The binder covers a patch of a GrpB family protein from Bacillaceae that is formed mainly by two loops, with one residue each from a neighboring helix and strand. The binding effects and structures described here come from computation, and none has been measured.

Target sequence: MFGLEQNRVSLSLHNDLWTEGFQKEKHRLRTILHAFTPPIEHIGSTAIPGLKAKPILDICIGIDNLSLFHQFPFKTLQHDQYHRLKNVQLDDRFVLAKFTDQTYTNKSVVLHIVERDSTTRSTLLLFRDYLTNHQESARLYEQLKRSLAKQFPTDPKAYTDGKKAFVQEILQKAGDHK

Starting binder, a 64-residue minibinder: QITQAQIDRFIARADVIEDNEFELDDEQKENLFNGLGLGGVSAETRREVLRLYREYRRAKRAAQ

This is the structural model for those sequences.
Amino acid sequence: MFGLEQNRVSLSLHNDLWTEGFQKEKHRLRTILHAFTPPIEHIGSTAIPGLKAKPILDICIGIDNLSLFHQFPFKTLQHDQYHRLKNVQLDDRFVLAKFTDQTYTNKSVVLHIVERDSTTRSTLLLFRDYLTNHQESARLYEQLKRSLAKQFPTDPKAYTDGKKAFVQEILQKAGDHK
Amino acid sequence: QITQAQIDRFIARADVIEDNEFELDDEQKENLFNGLGLGGVSAETRREVLRLYREYRRAKRAAQ
């Protein structure tokens, strides 16, 4: 009986730890970014119940205009171990990461700073919501990511490109079910 | 005292970070020394390792 109870607690604790971790970060980020009143959402694989994933929280933070990003309290964020990833250049967002230690080797949280009313934000939420309600699609996504990581272990562009068709199919399906 | 292997590890780690993530500021460089177990080296040693790192980066950029 110990093993069954421990397995159920481990599975529940696994999901609880990610959800609890997100809530702790959300409260902290809401305090730090109070002046921007941002919607703060859990996105990505750890936001999808039952999906096995690396324990990296993806958090979407909406602001009224991306130009407001230059007013962010970067010193306060850095004291909280969040560092802007300046070399990640995307047209639709800014990215910060929280690192697990001082070697900057492993990320524990990734922040996606997007415009509140952008297609980028709505797409991230729609993708999460669809996979949350369609466990078979979530399982297929997990299998695809695992396959791409094996096929392209040193080619991040090919890895990202290999996901595009699946993501587009999910977003099309999600739009059809609204 | 710092070994050549420790210097090489610092340079290799710093290089990967600055190629892929962000340019290290002074506080972030100090954090990296600490994270690699080099927090106890003298200020003189840290300055020398950082000088060697800057030389490495300049040589790398010139060869590209």

The binder meets the target's His83–Val88 and Gln102–Lys107 loops with its first two helices and the loop joining them. Each mutant is built on, and compared with, the current lead, which is initially the starting design.

## Mutant 1: Phe22Val and Glu27Tyr

Phe22, in the binder's connecting loop, rests against the target's His83, Leu85, Phe99 and Tyr104, while Glu27 in helix 2 only grazes target Gln78 and His79. Predicted binding is much weaker with both replaced, and the pair is dropped. No reliable pose emerges. Valine probably cannot fill the ring's space, though either change could be responsible.

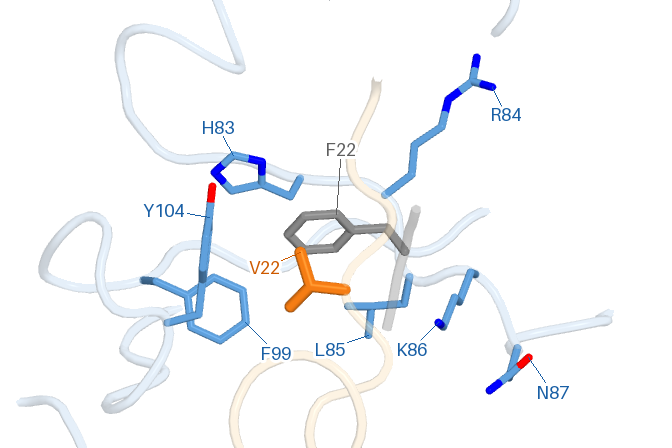
Phe22Val beside target His83, Leu85, Phe99 and Tyr104, with the old side chain gray, the new one orange and target residues blue. The close-ups each come from a single predicted structure, whose polar contacts are dashed; the description keeps to bonds found in a majority of the models.

## Mutant 2: Glu21Tyr

Glu21, in helix 1, forms a salt bridge with target Lys107 and backbone-to-backbone hydrogen bonds with Lys86 and Asn87. The calculation strongly disfavors tyrosine in this design, so the current lead stands. The mutant's placement is uncertain. Losing the charge pair may be a cost that the ring does not repay in this background.

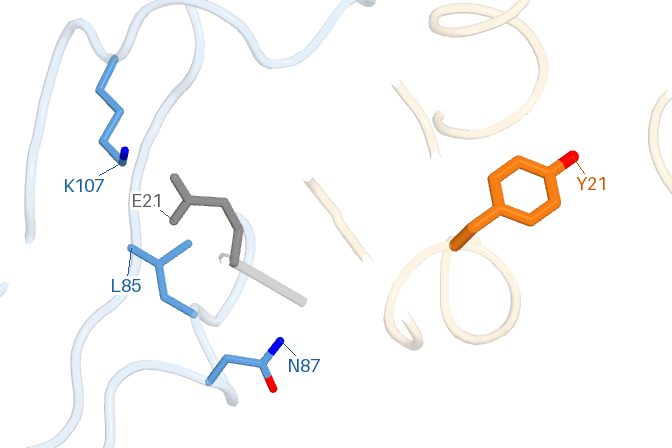
Glu21Tyr, superposed on the earlier pose, near target Leu85, Asn87 and Lys107.

## Mutant 3: Asp19Asn

Asp19 in helix 1 just brushes target Asn87. Replacing its acid with an amide is predicted to strengthen binding, and this mutant becomes the current lead. Asn19 makes the same marginal contact, so the contacts do not explain the gain.

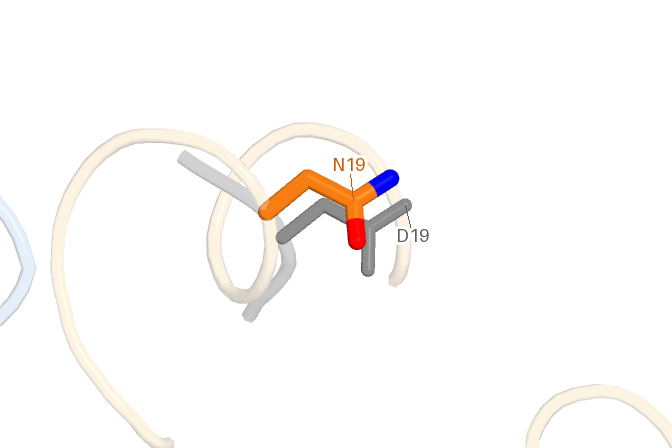
Asp19Asn, with no target residue near enough to be drawn.

## Mutant 4: Arg13Phe and Glu23Arg

Arg13 in helix 1 lies against target Thr105 and hydrogen-bonds to it, whereas Glu23 in the connecting loop has no lasting partner on the target. Predicted affinity is far lower, and neither change is kept. The complex cannot be modelled with confidence. Phenylalanine's side chain offers no hydrogen bond, a plausible cause, but the charge reversal at 23 may also contribute.

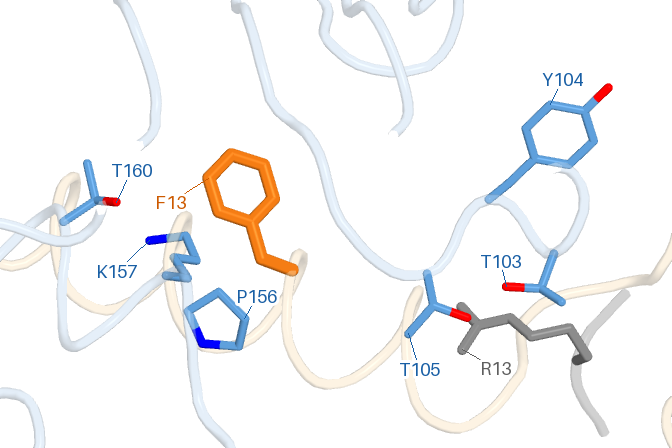
Arg13Phe, overlaid on the earlier pose, by target Thr103, Tyr104 and Thr105.

## Mutant 5: Glu18Ile

Glu18 in helix 1 is linked to target Asn87 by a backbone hydrogen bond. Isoleucine is predicted to weaken binding greatly and is set aside. With no trustworthy pose to inspect, one can only suggest that glutamate's charge, or its ease in a helix, helps hold this segment in place.

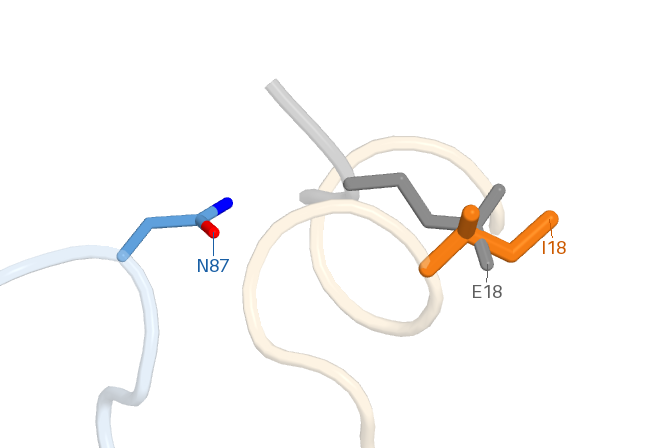
Glu18Ile next to target Asn87.

## Mutant 6: Phe22Ala

This change alone reduces the binder ring lying among target His83, Leu85, Phe99 and Tyr104 to a methyl group. Predicted binding is far weaker, and Phe22 stays. No clear binding mode remains, probably because alanine leaves a largely nonpolar hollow unfilled.

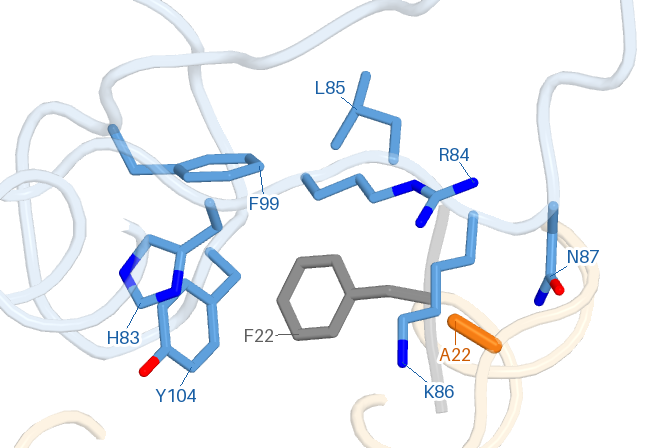
Phe22Ala, placed on the earlier pose, amid target His83, Leu85, Phe99 and Tyr104.

## Mutant 7: Phe22Asp

Here an acid replaces the ring that contacts those same four target residues. The mutant is heavily disfavored by the calculation and is discarded. Its position on the target is unresolved. Aspartate is short and costly to strip of water, which likely makes it a poor partner for target Leu85 and Phe99.

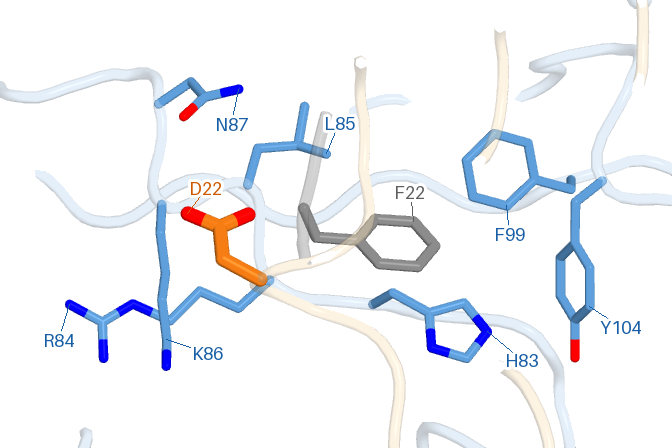
Phe22Asp with target His83, Leu85, Phe99 and Tyr104.

## Mutant 8: Phe22Tyr and Leu24Arg

Phe22 gains a hydroxyl, and its loop neighbor Leu24, which leans on target Tyr104, becomes charged. Together they are predicted to weaken binding sharply, leaving the current lead in place. No dependable pose is found. Both add polarity to nonpolar contacts, so the result cannot show whether Tyr22 alone would be tolerated.

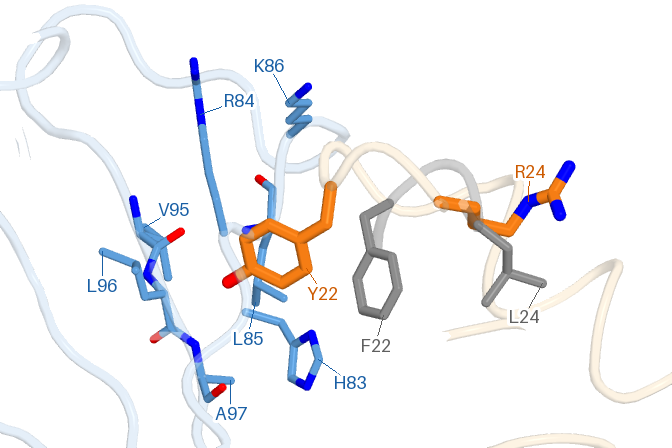
Phe22Tyr and Leu24Arg, superposed on the earlier pose, with target residues including His83, Leu85 and Ala97.

## Mutant 9: Glu18Asn

A short, neutral amide replaces the binder glutamate that shares a backbone hydrogen bond with target Asn87. Predicted affinity is again much lower, so Glu18 remains. The model settles on no firm arrangement. Asparagine and isoleucine both lack the charge and suit a helix less well, and either property might explain their shared result.

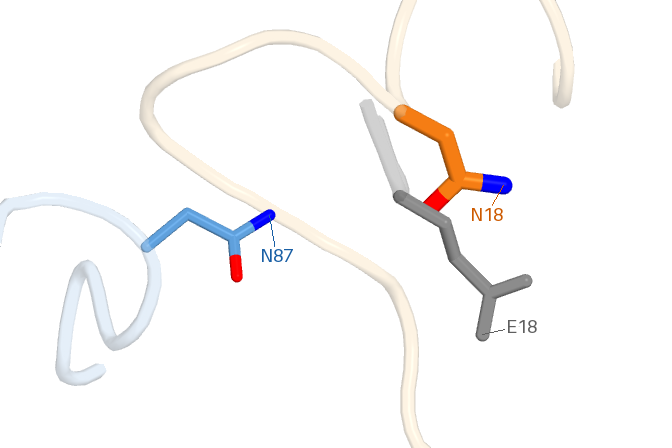
Glu18Asn beside target Asn87.

## Mutant 10: Asn31Thr

Asn31 in helix 2 hydrogen-bonds to target Gln102 and Tyr104 and also presses against Gln102. Threonine is favored by the calculation and joins Asn19 in the current lead. Thr31 packs against both target residues without those hydrogen bonds. Its methyl group may provide a close fit worth more than polar bonds that must compete with water.

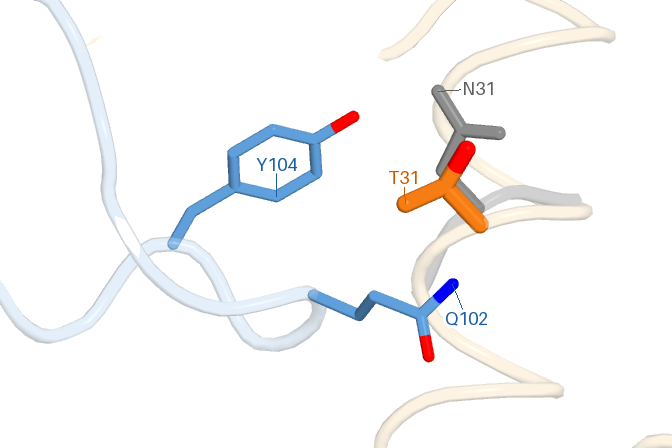
Asn31Thr with target Gln102 and Tyr104.

## Mutant 11: Glu27Gln and Leu36Arg

In helix 2, Glu27 skims target Gln78 and His79, and Leu36 sits against target Thr103. Predicted binding is much weaker for the pair, which is not carried forward. The docking is too uncertain to read. Arginine may spoil leucine's nonpolar contact, although the lost charge at 27 cannot be excluded.

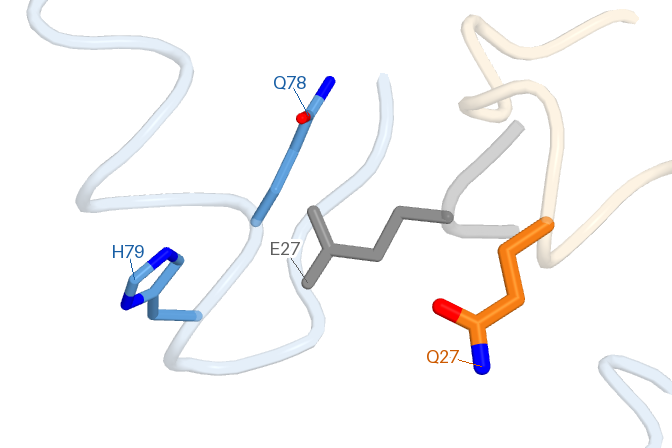
Glu27Gln near target Gln78 and His79.

## Mutant 12: Glu21Tyr and Gly40Ser

Tyrosine again replaces Glu21, with its salt bridge to target Lys107 and backbone bonds to Lys86 and Asn87. It is accompanied by a change at Gly40, a binder loop residue with no persistent target contact. Predicted affinity is higher, and both changes enter the current lead.

Tyr21 keeps the backbone bonds, hydrogen-bonds to Lys107 and packs against Leu85, Phe99 and Lys107, while Ser40 makes no stable contact. Elsewhere, binder Arg13 gains packing on target Thr103, and binder Leu24 loses its contact with Tyr104. The ring plausibly extends the nonpolar cluster around Phe22. Yet Glu21Tyr alone was strongly disfavored in the starting design, so any benefit seems to depend on Asn19, Thr31, Ser40 or some combination of them.

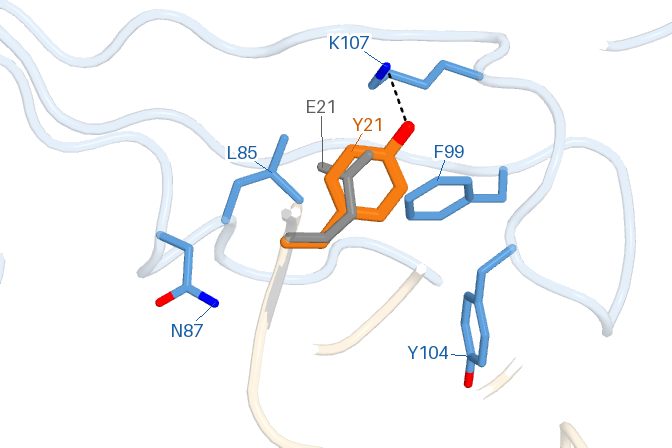
Glu21Tyr among target Leu85, Asn87, Phe99, Tyr104 and Lys107.

## Mutant 13: Glu27Lys and Leu32His

Glu27 now only grazes target Gln78, while Leu32, also in helix 2, rests on target Thr103. The calculation disfavors this pair by a wide margin, and the current lead holds. No convincing complex results. Histidine may fit Thr103 poorly, or the reversed charge may be at fault, since neither change is tried alone.

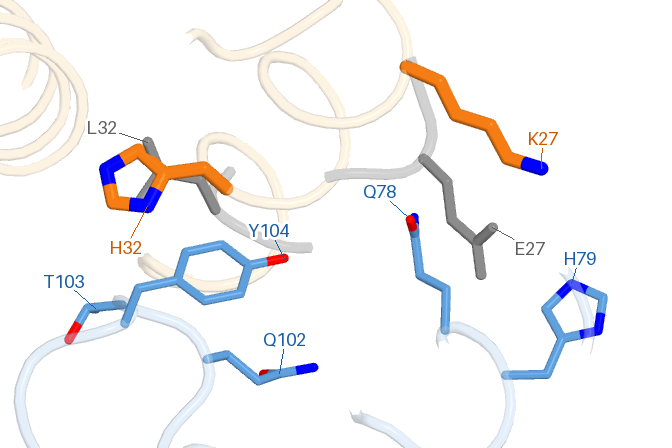
Leu32His and Glu27Lys, overlaid on the earlier pose, with target Gln78, His79, Gln102, Thr103 and Tyr104.

## Mutant 14: Asn20His

Asn20 in helix 1 makes only glancing contact with target Asn87 and Val88. Histidine is predicted to weaken binding severely and is not adopted. The pose becomes unreliable, an effect that such slight contacts do not account for.

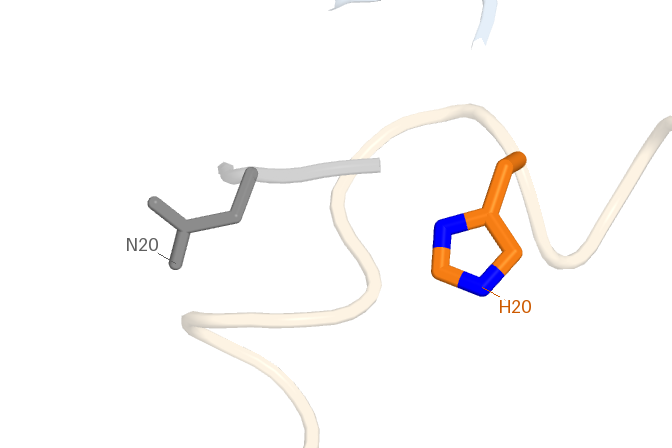
Asn20His, placed on the earlier pose, with no target residue close enough to appear.

## Mutant 15: Gln28Ile

Gln28 in helix 2 lies against target Gln78, His83 and Tyr104 and hydrogen-bonds to His83. Predicted binding is weaker with isoleucine, so glutamine is retained. Ile28 still touches His83 and Tyr104 but loses the hydrogen bond and the Gln78 contact. The site appears to reward a longer side chain with a polar tip.

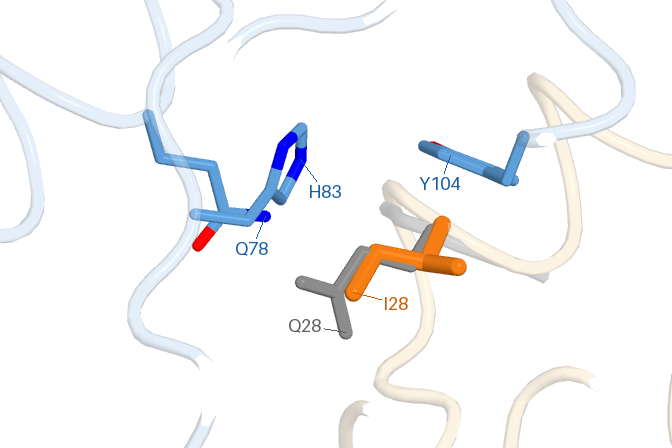
Gln28Ile with target Gln78, His83 and Tyr104.

## Mutant 16: Arg13Glu

In the current lead, Arg13 hydrogen-bonds to the backbone of target Thr103 and Tyr104 and packs against Thr103 and Thr105. With its charge reversed, predicted affinity is far lower, and the change is rejected. No well-defined pose survives. Like phenylalanine, glutamate cannot donate side-chain hydrogen bonds to backbone carbonyls, which may be arginine's role here.

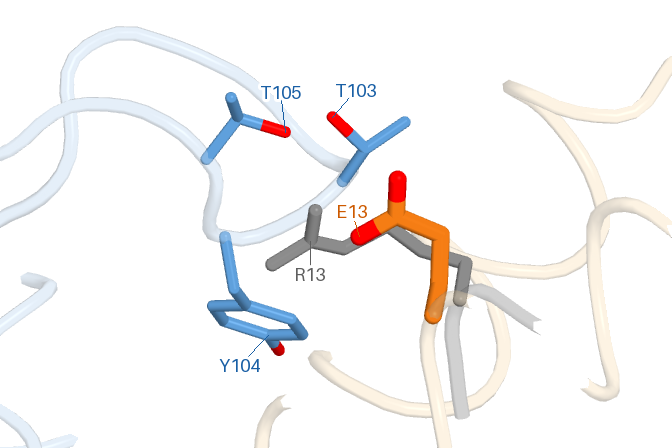
Arg13Glu, superposed on the earlier pose, near target Thr103, Tyr104 and Thr105.

## What this target wants from a binder

The best design overall is mutant 12, carrying Asp19Asn, Glu21Tyr, Asn31Thr and Gly40Ser. Its interface is modelled with confidence, and its predicted binding is far stronger than that of the starting design.

Final sequence: QITQAQIDRFIARADVIENNYFELDDEQKETLFNGLGLGSVSAETRREVLRLYREYRRAKRAAQ

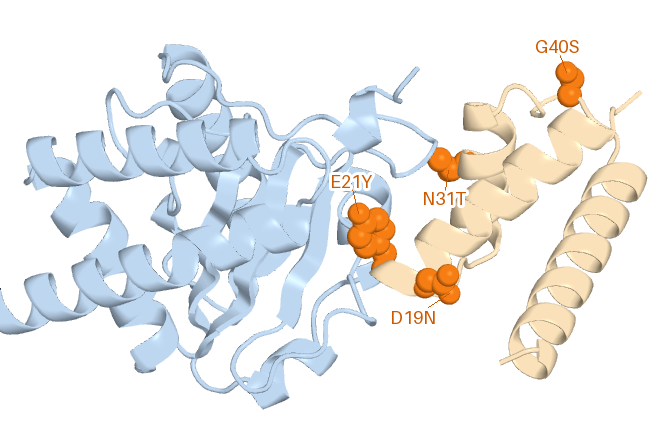
The whole final complex, with the target pale blue, the binder pale orange and side chains that differ from the start as orange spheres.

The predictions favor phenylalanine at binder position 22, set among target His83, Leu85, Phe99 and Tyr104. Beside it, Tyr21 adds packing while preserving the backbone bonds to target Lys86 and Asn87, but is favored only in the company of the other retained changes. Position 13 prefers arginine, a long hydrogen-bond donor, against the target's Thr103–Thr105 segment. Position 28 prefers glutamine, reaching His83, and position 31 prefers compact threonine against Gln102 and Tyr104.

Binder Ile17 on target Tyr104, Asp25 bonded to Gln78, and Leu32 and Leu36 on Thr103 complete the interface, though none is changed in isolation.

The calculations argue against small or acidic residues at 22, an acid at 13 and isoleucine at 28. More tentatively, they argue against polar replacements for the leucines. They also favor keeping Glu18 and Asn20 alongside the neutral Asn19, so a residue with little side-chain contact should not be assumed free to change.